Designing a minibinder against Esterase TesA

An arginine near the start of a helix is the landmark of this site on Esterase TesA, offering both a positive charge and an exposed backbone. Nearby lie two tyrosines and a short glycine-methionine-alanine loop. The binder is a helical protein of 87 residues. All structures here are computed rather than measured, so read every effect on binding as a prediction.

Target sequence: MRALLLSGCLALVLLTQQAAAQTLLVVGDSISAALGLDTSQGWVALLQKRLADEGYDYRVVNASISGDTSAGGLARLPALLAEEKPALVVIELGGNDGLRGMAPAQLQQNLASMAQKARAEGAKVLLLGIQLPPNYGPRYIEAFSRVYGAVAAQEKTALVPFFLEGVGGVQGMMQADGIHPALAAQPRLLENVWPTLKPLL

Starting binder: MTQAEIEQLLKEIIEEQLELKKAKLEDVQNGGEPELSEKAKAQLIEVLKELIEMYEDALAAGDFTVETFNKLFEKMFQLFEDWKAAN

The predicted pose of the binder on its target:
């Protein structure tokens, strides 16, 4: 009886001390949804593998929706936070906002609100900065690009300033539409994120 | 940024778009976009003329709120998407 009770208590203690895998939530658009690719080939799938290979006990939830905007992400975020209870939220939005010409102040407000909501639920936040093609005019492009730095400073998030560095506009790194990263770009997208993401784990 | 600073920036962006569309219209009318069909060029010219009028009207009206700006730019986006779908 005494040995059985000690074994039962030890098993219970081991079960209660067995940490559940932490959740990394990705809230992105077509880039993170791997539009035009198999989802297993996308940079978010590569992130899941990298976390496992480096011994991090994280479950990656990819909640990205092709075509999503900052408004769409903000609207979905409370339910995602309640369901997934993530330790880290990666926000990859704003590209579609910019393509539609959304006012930079509105994009800033939406991204700041997302960061605030995630932090209120105890998550760290990593923001992935998007830059627009040159044909949108230098005034709009500059105002748009400054949003990400402003949100990161205001909400004290981590920031990758240029998510598509070495990818956007590079021959062979974009799909035929000139908008979405190619299969060959997916490892580079991960490497653009990993140095900033790793210290948050 | 203050509300006034936001609205000044939005005004400047509209001014930039107006000048870009005027320049593009002149370019297309003077032989630019040689790979487009004659139908696609004619439709693009009509889109650019509509956008120029829309931006000129917005600047004359003087309303540079975020709401007005977003409506203006959503219309621009829709006009180009419709033109692309037709061509």

Binder helix 1 lies against that arginine, Arg139, and its neighbours, while helix 3 follows the target from Leu99 to Ala103. Each variant is made from and compared with the baseline, the best design so far.

1. Q: Binder Glu16, in helix 1, rests against target Gly137, Pro138 and Arg139 and hydrogen-bonds to the backbone of Arg139 and Tyr140. Does E16Y make this a weaker binder? A: Yes, far weaker by prediction. The variant has no reliably modelled position on the target. Glutamate probably caps the start of the target helix, where free backbone NH groups welcome a negative charge that tyrosine lacks.

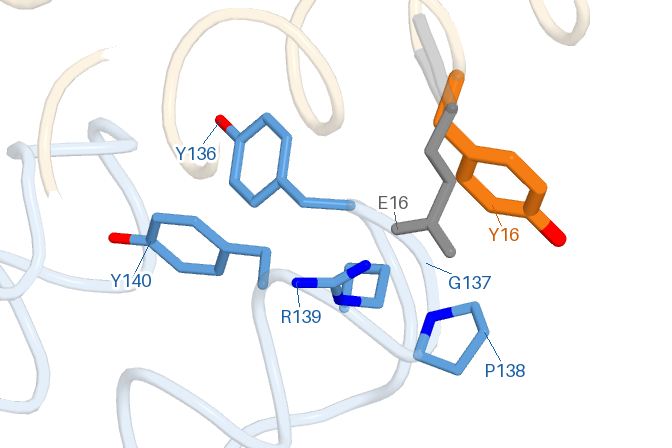
E16Y with target Tyr136 to Tyr140, showing the old side chain in gray, the new one in orange and target residues in blue. In every panel, a dashed line is a polar contact in that particular model; only those that persist from model to model count as bonds in the text.

2. Q: Is E16W, which puts tryptophan in place of the same backbone-bonding glutamate, an improvement over the baseline? A: No, it is predicted to be a long step backward. How the binder would sit is uncertain. The bulky indole cannot accept hydrogen bonds as a carboxylate does, which likely explains the loss.

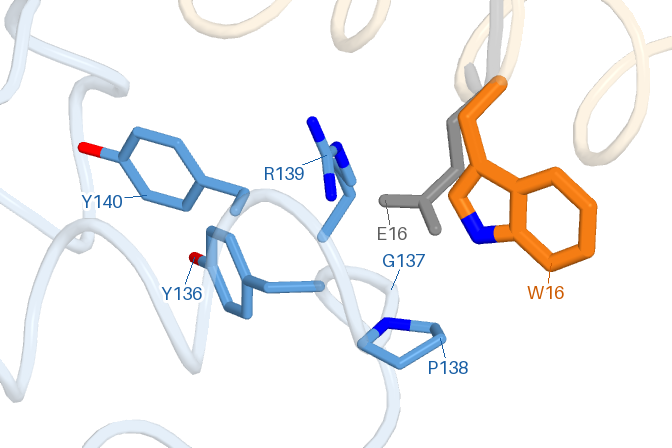
E16W superimposed on the baseline pose, with target Tyr136 to Tyr140.

3. Q: Binder Phe77, in helix 3, lies against target Leu99 and Arg100. Does F77S sacrifice binding strength? A: Yes, much of the predicted strength is sacrificed. No dependable arrangement of the complex emerges. Serine is presumably too small and polar to cover the leucine and the hydrocarbon stem of the arginine.

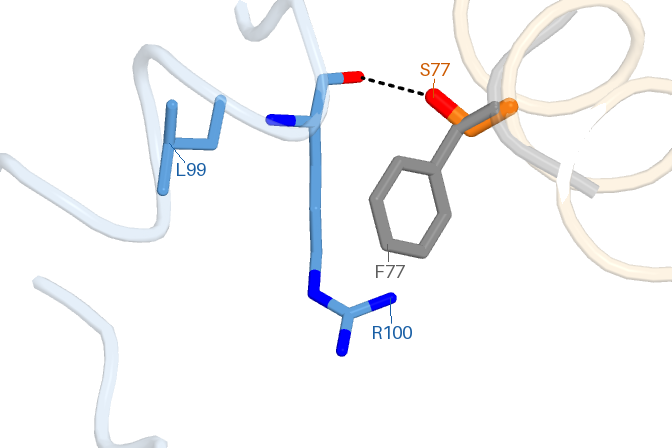
F77S with target Leu99 and Arg100.

4. Q: Does binding survive intact when F77D swaps that ring on target Leu99 and Arg100 for aspartate? A: No, computed binding weakens sharply. The binder cannot be placed with confidence. Although an acid could in principle pair with Arg100, this spot seems to need a broad nonpolar surface.

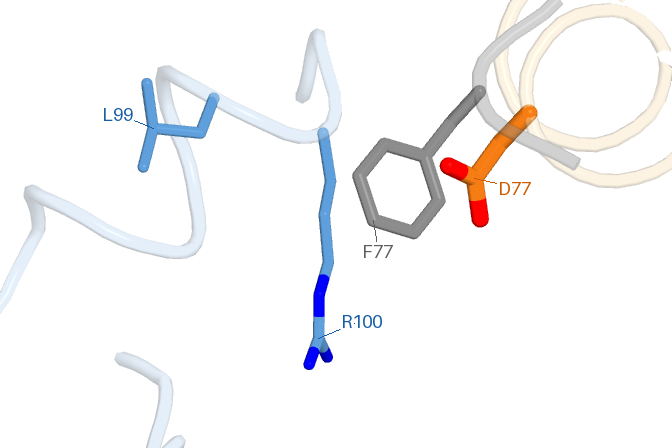
F77D with target Leu99 and Arg100.

5. Q: Binder Asn70, in helix 3, hydrogen-bonds to the backbone of target Ala103. Is the binder improved by N70Q? A: It appears not; predicted binding worsens. Gln70 loses the bond and only grazes target Gly101 and Met102. Binder Phe69 and Phe73 gain contact with target Tyr140, while binder Ile13 leaves target Pro104 and Arg139. One extra methylene probably carries the amide past its partner.

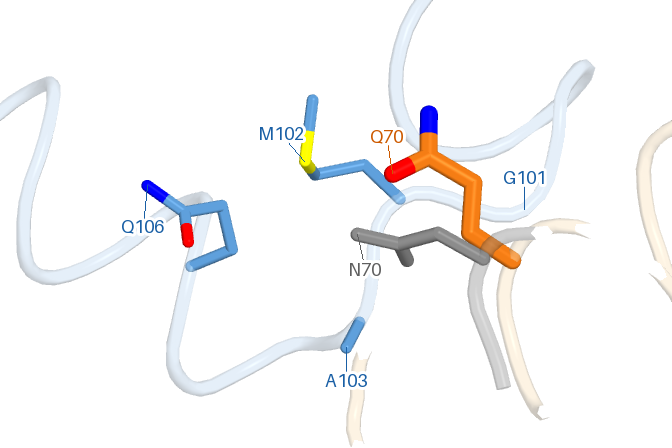
N70Q with target Gly101, Met102, Ala103 and Gln106.

6. Q: Assuming F77V were built, with valine replacing the binder ring that covers target Leu99 and Arg100, would it beat the baseline? A: Probably not; it is expected to fall short. Val77 meets target Tyr136 instead, as do binder Phe73 and Met76, and binder Phe69 reaches target Tyr140. However, the binder loses Glu74's salt bridge to Arg100, Glu16's bond to Tyr140 and Ile13's contact with Pro104. Being nonpolar may make valine less costly than serine or aspartate, but it seems too short to stand in for the ring.

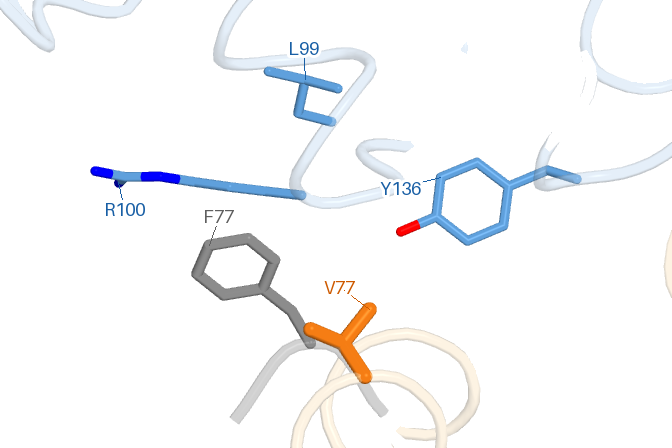
F77V with target Leu99, Arg100 and Tyr136.

7. Q: Binder Leu9, in helix 1, sits against target Ala143. Might L9Y make this a weaker binder? A: Yes, a much weaker one in the prediction. Modelling yields no trustworthy placement, so the new contacts are unknown. A plausible reading is that the long, rigid tyrosine does not fit where leucine meets the target helix.

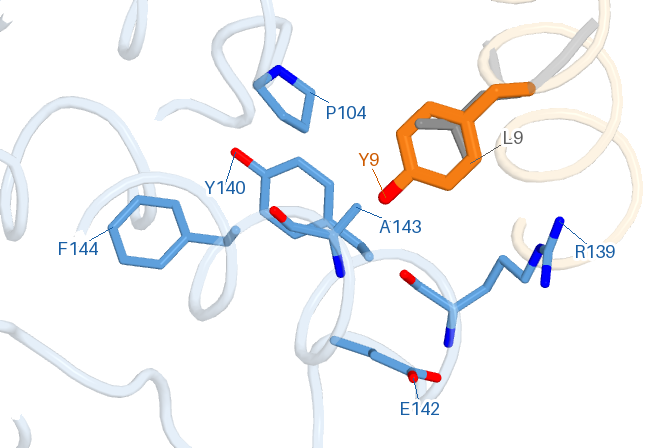
L9Y superimposed on the baseline pose, with target Pro104, Arg139, Tyr140 and Glu142 to Phe144.

8. Q: Binder Val66, in helix 3, touches target Ala103. Is V66D an improvement over the baseline? A: No, it is a predicted step backward. Asp66 still touches Ala103, and binder Phe69 adds target Met102, but binder Ile13 parts from target Pro104. The likely cost is stripping water from a charge beside a methyl group that cannot compensate.

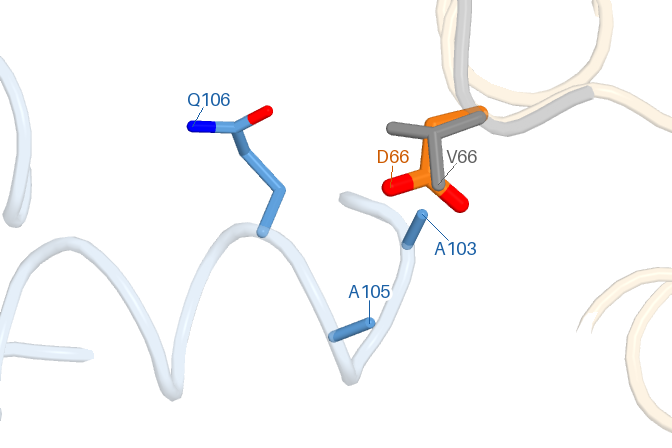
V66D with target Ala103, Ala105 and Gln106.

9. Q: Does E16K, which reverses the charge of the binder residue bonded to the backbone of target Arg139 and Tyr140, sacrifice binding strength? A: Yes, the computed loss is large. No convincing bound arrangement appears. Lysine cannot accept those hydrogen bonds and is probably repelled by Arg139. Together with tyrosine and tryptophan, it points to the carboxylate as what matters here.

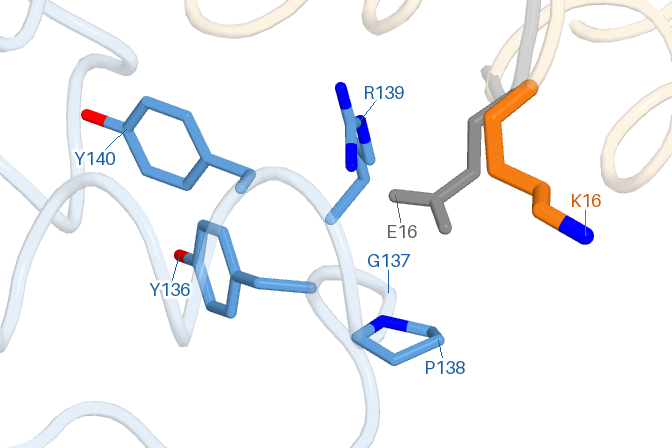
E16K superimposed on the baseline pose, with target Tyr136 to Tyr140.

10. Q: Binder Leu10, in helix 1, leans on target Ala103. Does binding survive L10N intact? A: Yes, and it is predicted to improve, so L10N joins the baseline. Asn10 only brushes Ala103, and no new contact explains the gain. A smaller, polar side chain may simply sit more comfortably beside the loop.

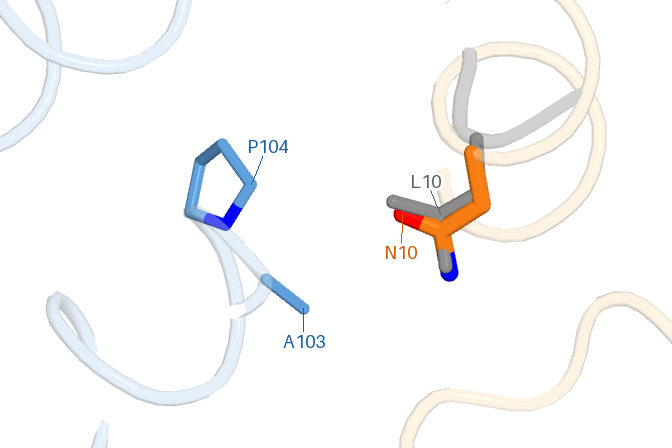
L10N with target Ala103 and Pro104.

11. Q: Binder Asn70 still bonds to the backbone of target Ala103 in this baseline. Is the binder improved by N70R? A: It appears not; modelled binding worsens greatly. Arg70 loses the bond and just skims target Gly101, although binder Phe69 picks up target Tyr140. Arginine is probably too long to meet the backbone where asparagine does.

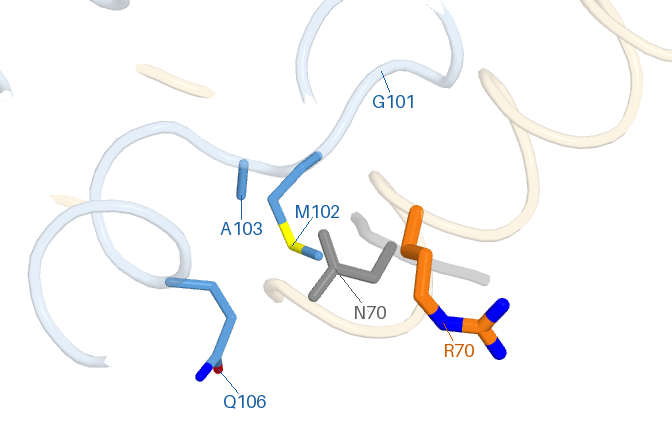
N70R with target Gly101, Met102, Ala103 and Gln106.

12. Q: Binder Phe69, in helix 3, now rests on target Met102 and Ala103. If the F69I variant were built, would it beat the baseline? A: Probably not; it is predicted to fall far short. Ile69 keeps no consistent contact with the target. Isoleucine is hydrophobic too, so the missing ingredient is likely the reach or flat shape of the ring.

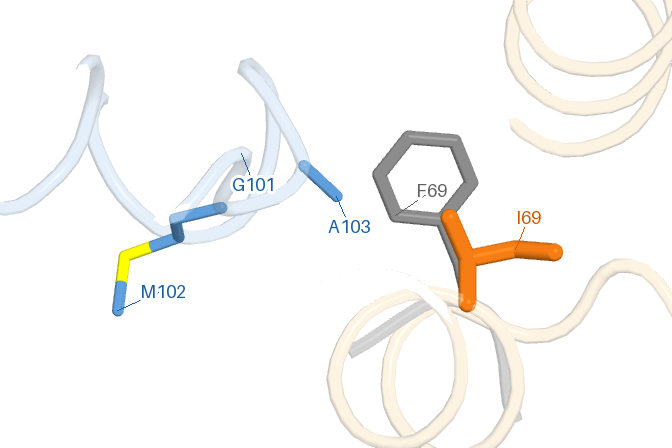
F69I with target Gly101, Met102 and Ala103.

13. Q: With Asn10 in the binder, does N70Q, lengthening the residue bonded to target Ala103, make a weaker binder? A: Yes, and the predicted drop is large this time. Gln70 lies against target Ala103 and Gln106 but makes no backbone hydrogen bond. Every replacement tried here loses that bond, which suggests that contact alone is no substitute.

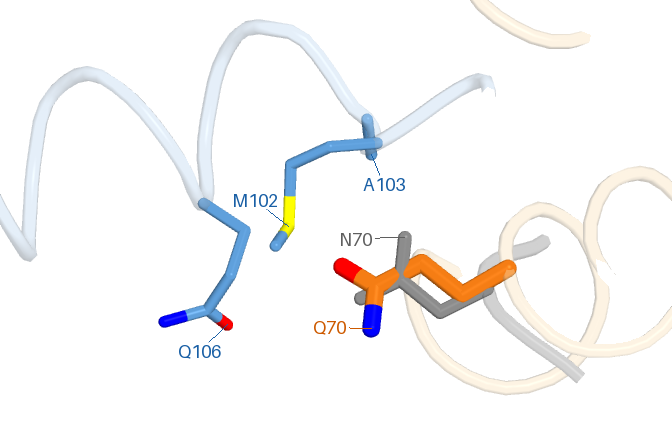
N70Q with target Met102, Ala103 and Gln106.

14. Q: Is F77Y, adding a hydroxyl to the binder ring beside target Leu99 and Arg100, an improvement over the baseline? A: No, it is computed to be on par, and Phe77 stays. Tyr77 keeps both contacts. Set beside serine, aspartate and valine, this suggests that the aromatic ring does the work and the hydroxyl is merely tolerated.

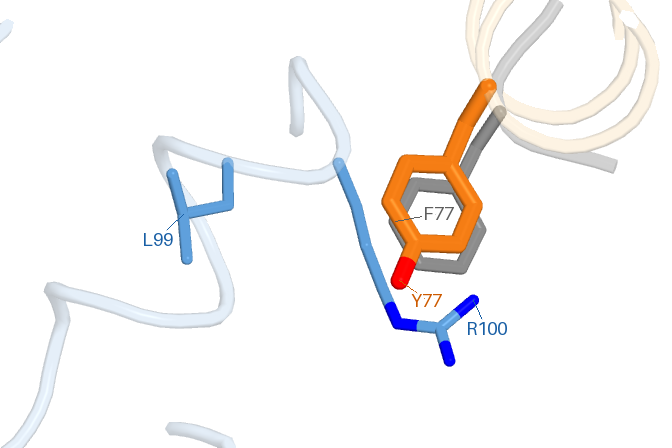
F77Y with target Leu99 and Arg100.

15. Q: Binder Met76, in helix 3, has no lasting contact with the target. Does M76I sacrifice binding strength? A: No, predicted strength improves, and the mutation is kept. Ile76 has no lasting contact either, so the interface does not explain the result. The less flexible side chain might steady the binder's own packing next to Phe77.

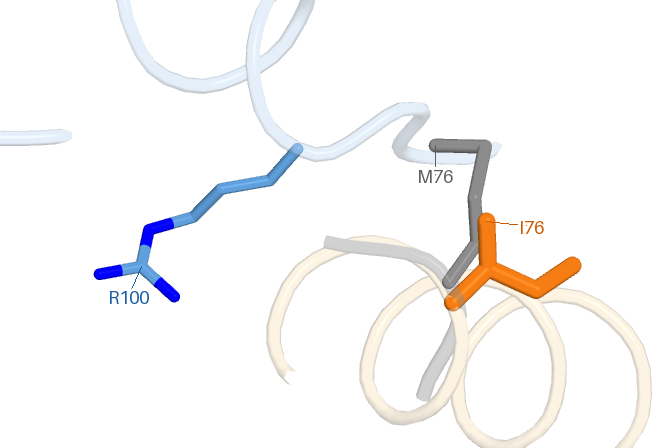
M76I with target Arg100.

The best design overall carries L10N and M76I, and it is predicted to bind far better than the start, with a confidently modelled interface.

Final binder: MTQAEIEQLNKEIIEEQLELKKAKLEDVQNGGEPELSEKAKAQLIEVLKELIEMYEDALAAGDFTVETFNKLFEKIFQLFEDWKAAN

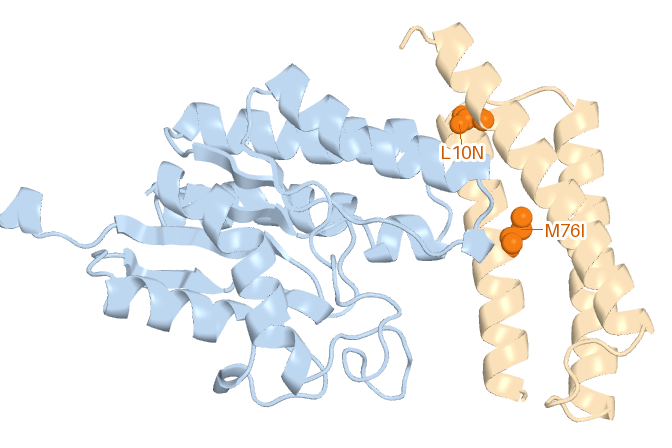
The whole final complex, with the target in pale blue, the binder in pale orange and the L10N and M76I side chains as orange spheres.

The predictions favor a binder that holds this target's backbone in two places: a glutamate at binder position 16 for Arg139 and Tyr140, and a short amide, asparagine, at 70 for Ala103. They also favor aromatic rings at 69 against the loop and at 77 over target Leu99 and Arg100, with aliphatic side chains at 9 and 66 facing the target's alanines. Asparagine at 10 and isoleucine at 76 are preferred for reasons the contacts leave open.

The final model also has salt bridges from binder Glu12 to target Arg139 and from binder Glu74 to target Arg100, a bond from binder Gln17 to the backbone of target Tyr136, and packing by binder Ile6, Ile13 and Phe73, though no variant mutates these positions. On the binder, the predictions argue against aromatic or positive residues at 16, longer side chains at 70, loss of the ring at 69 or 77, a bulky ring at 9 and a negative charge at 66.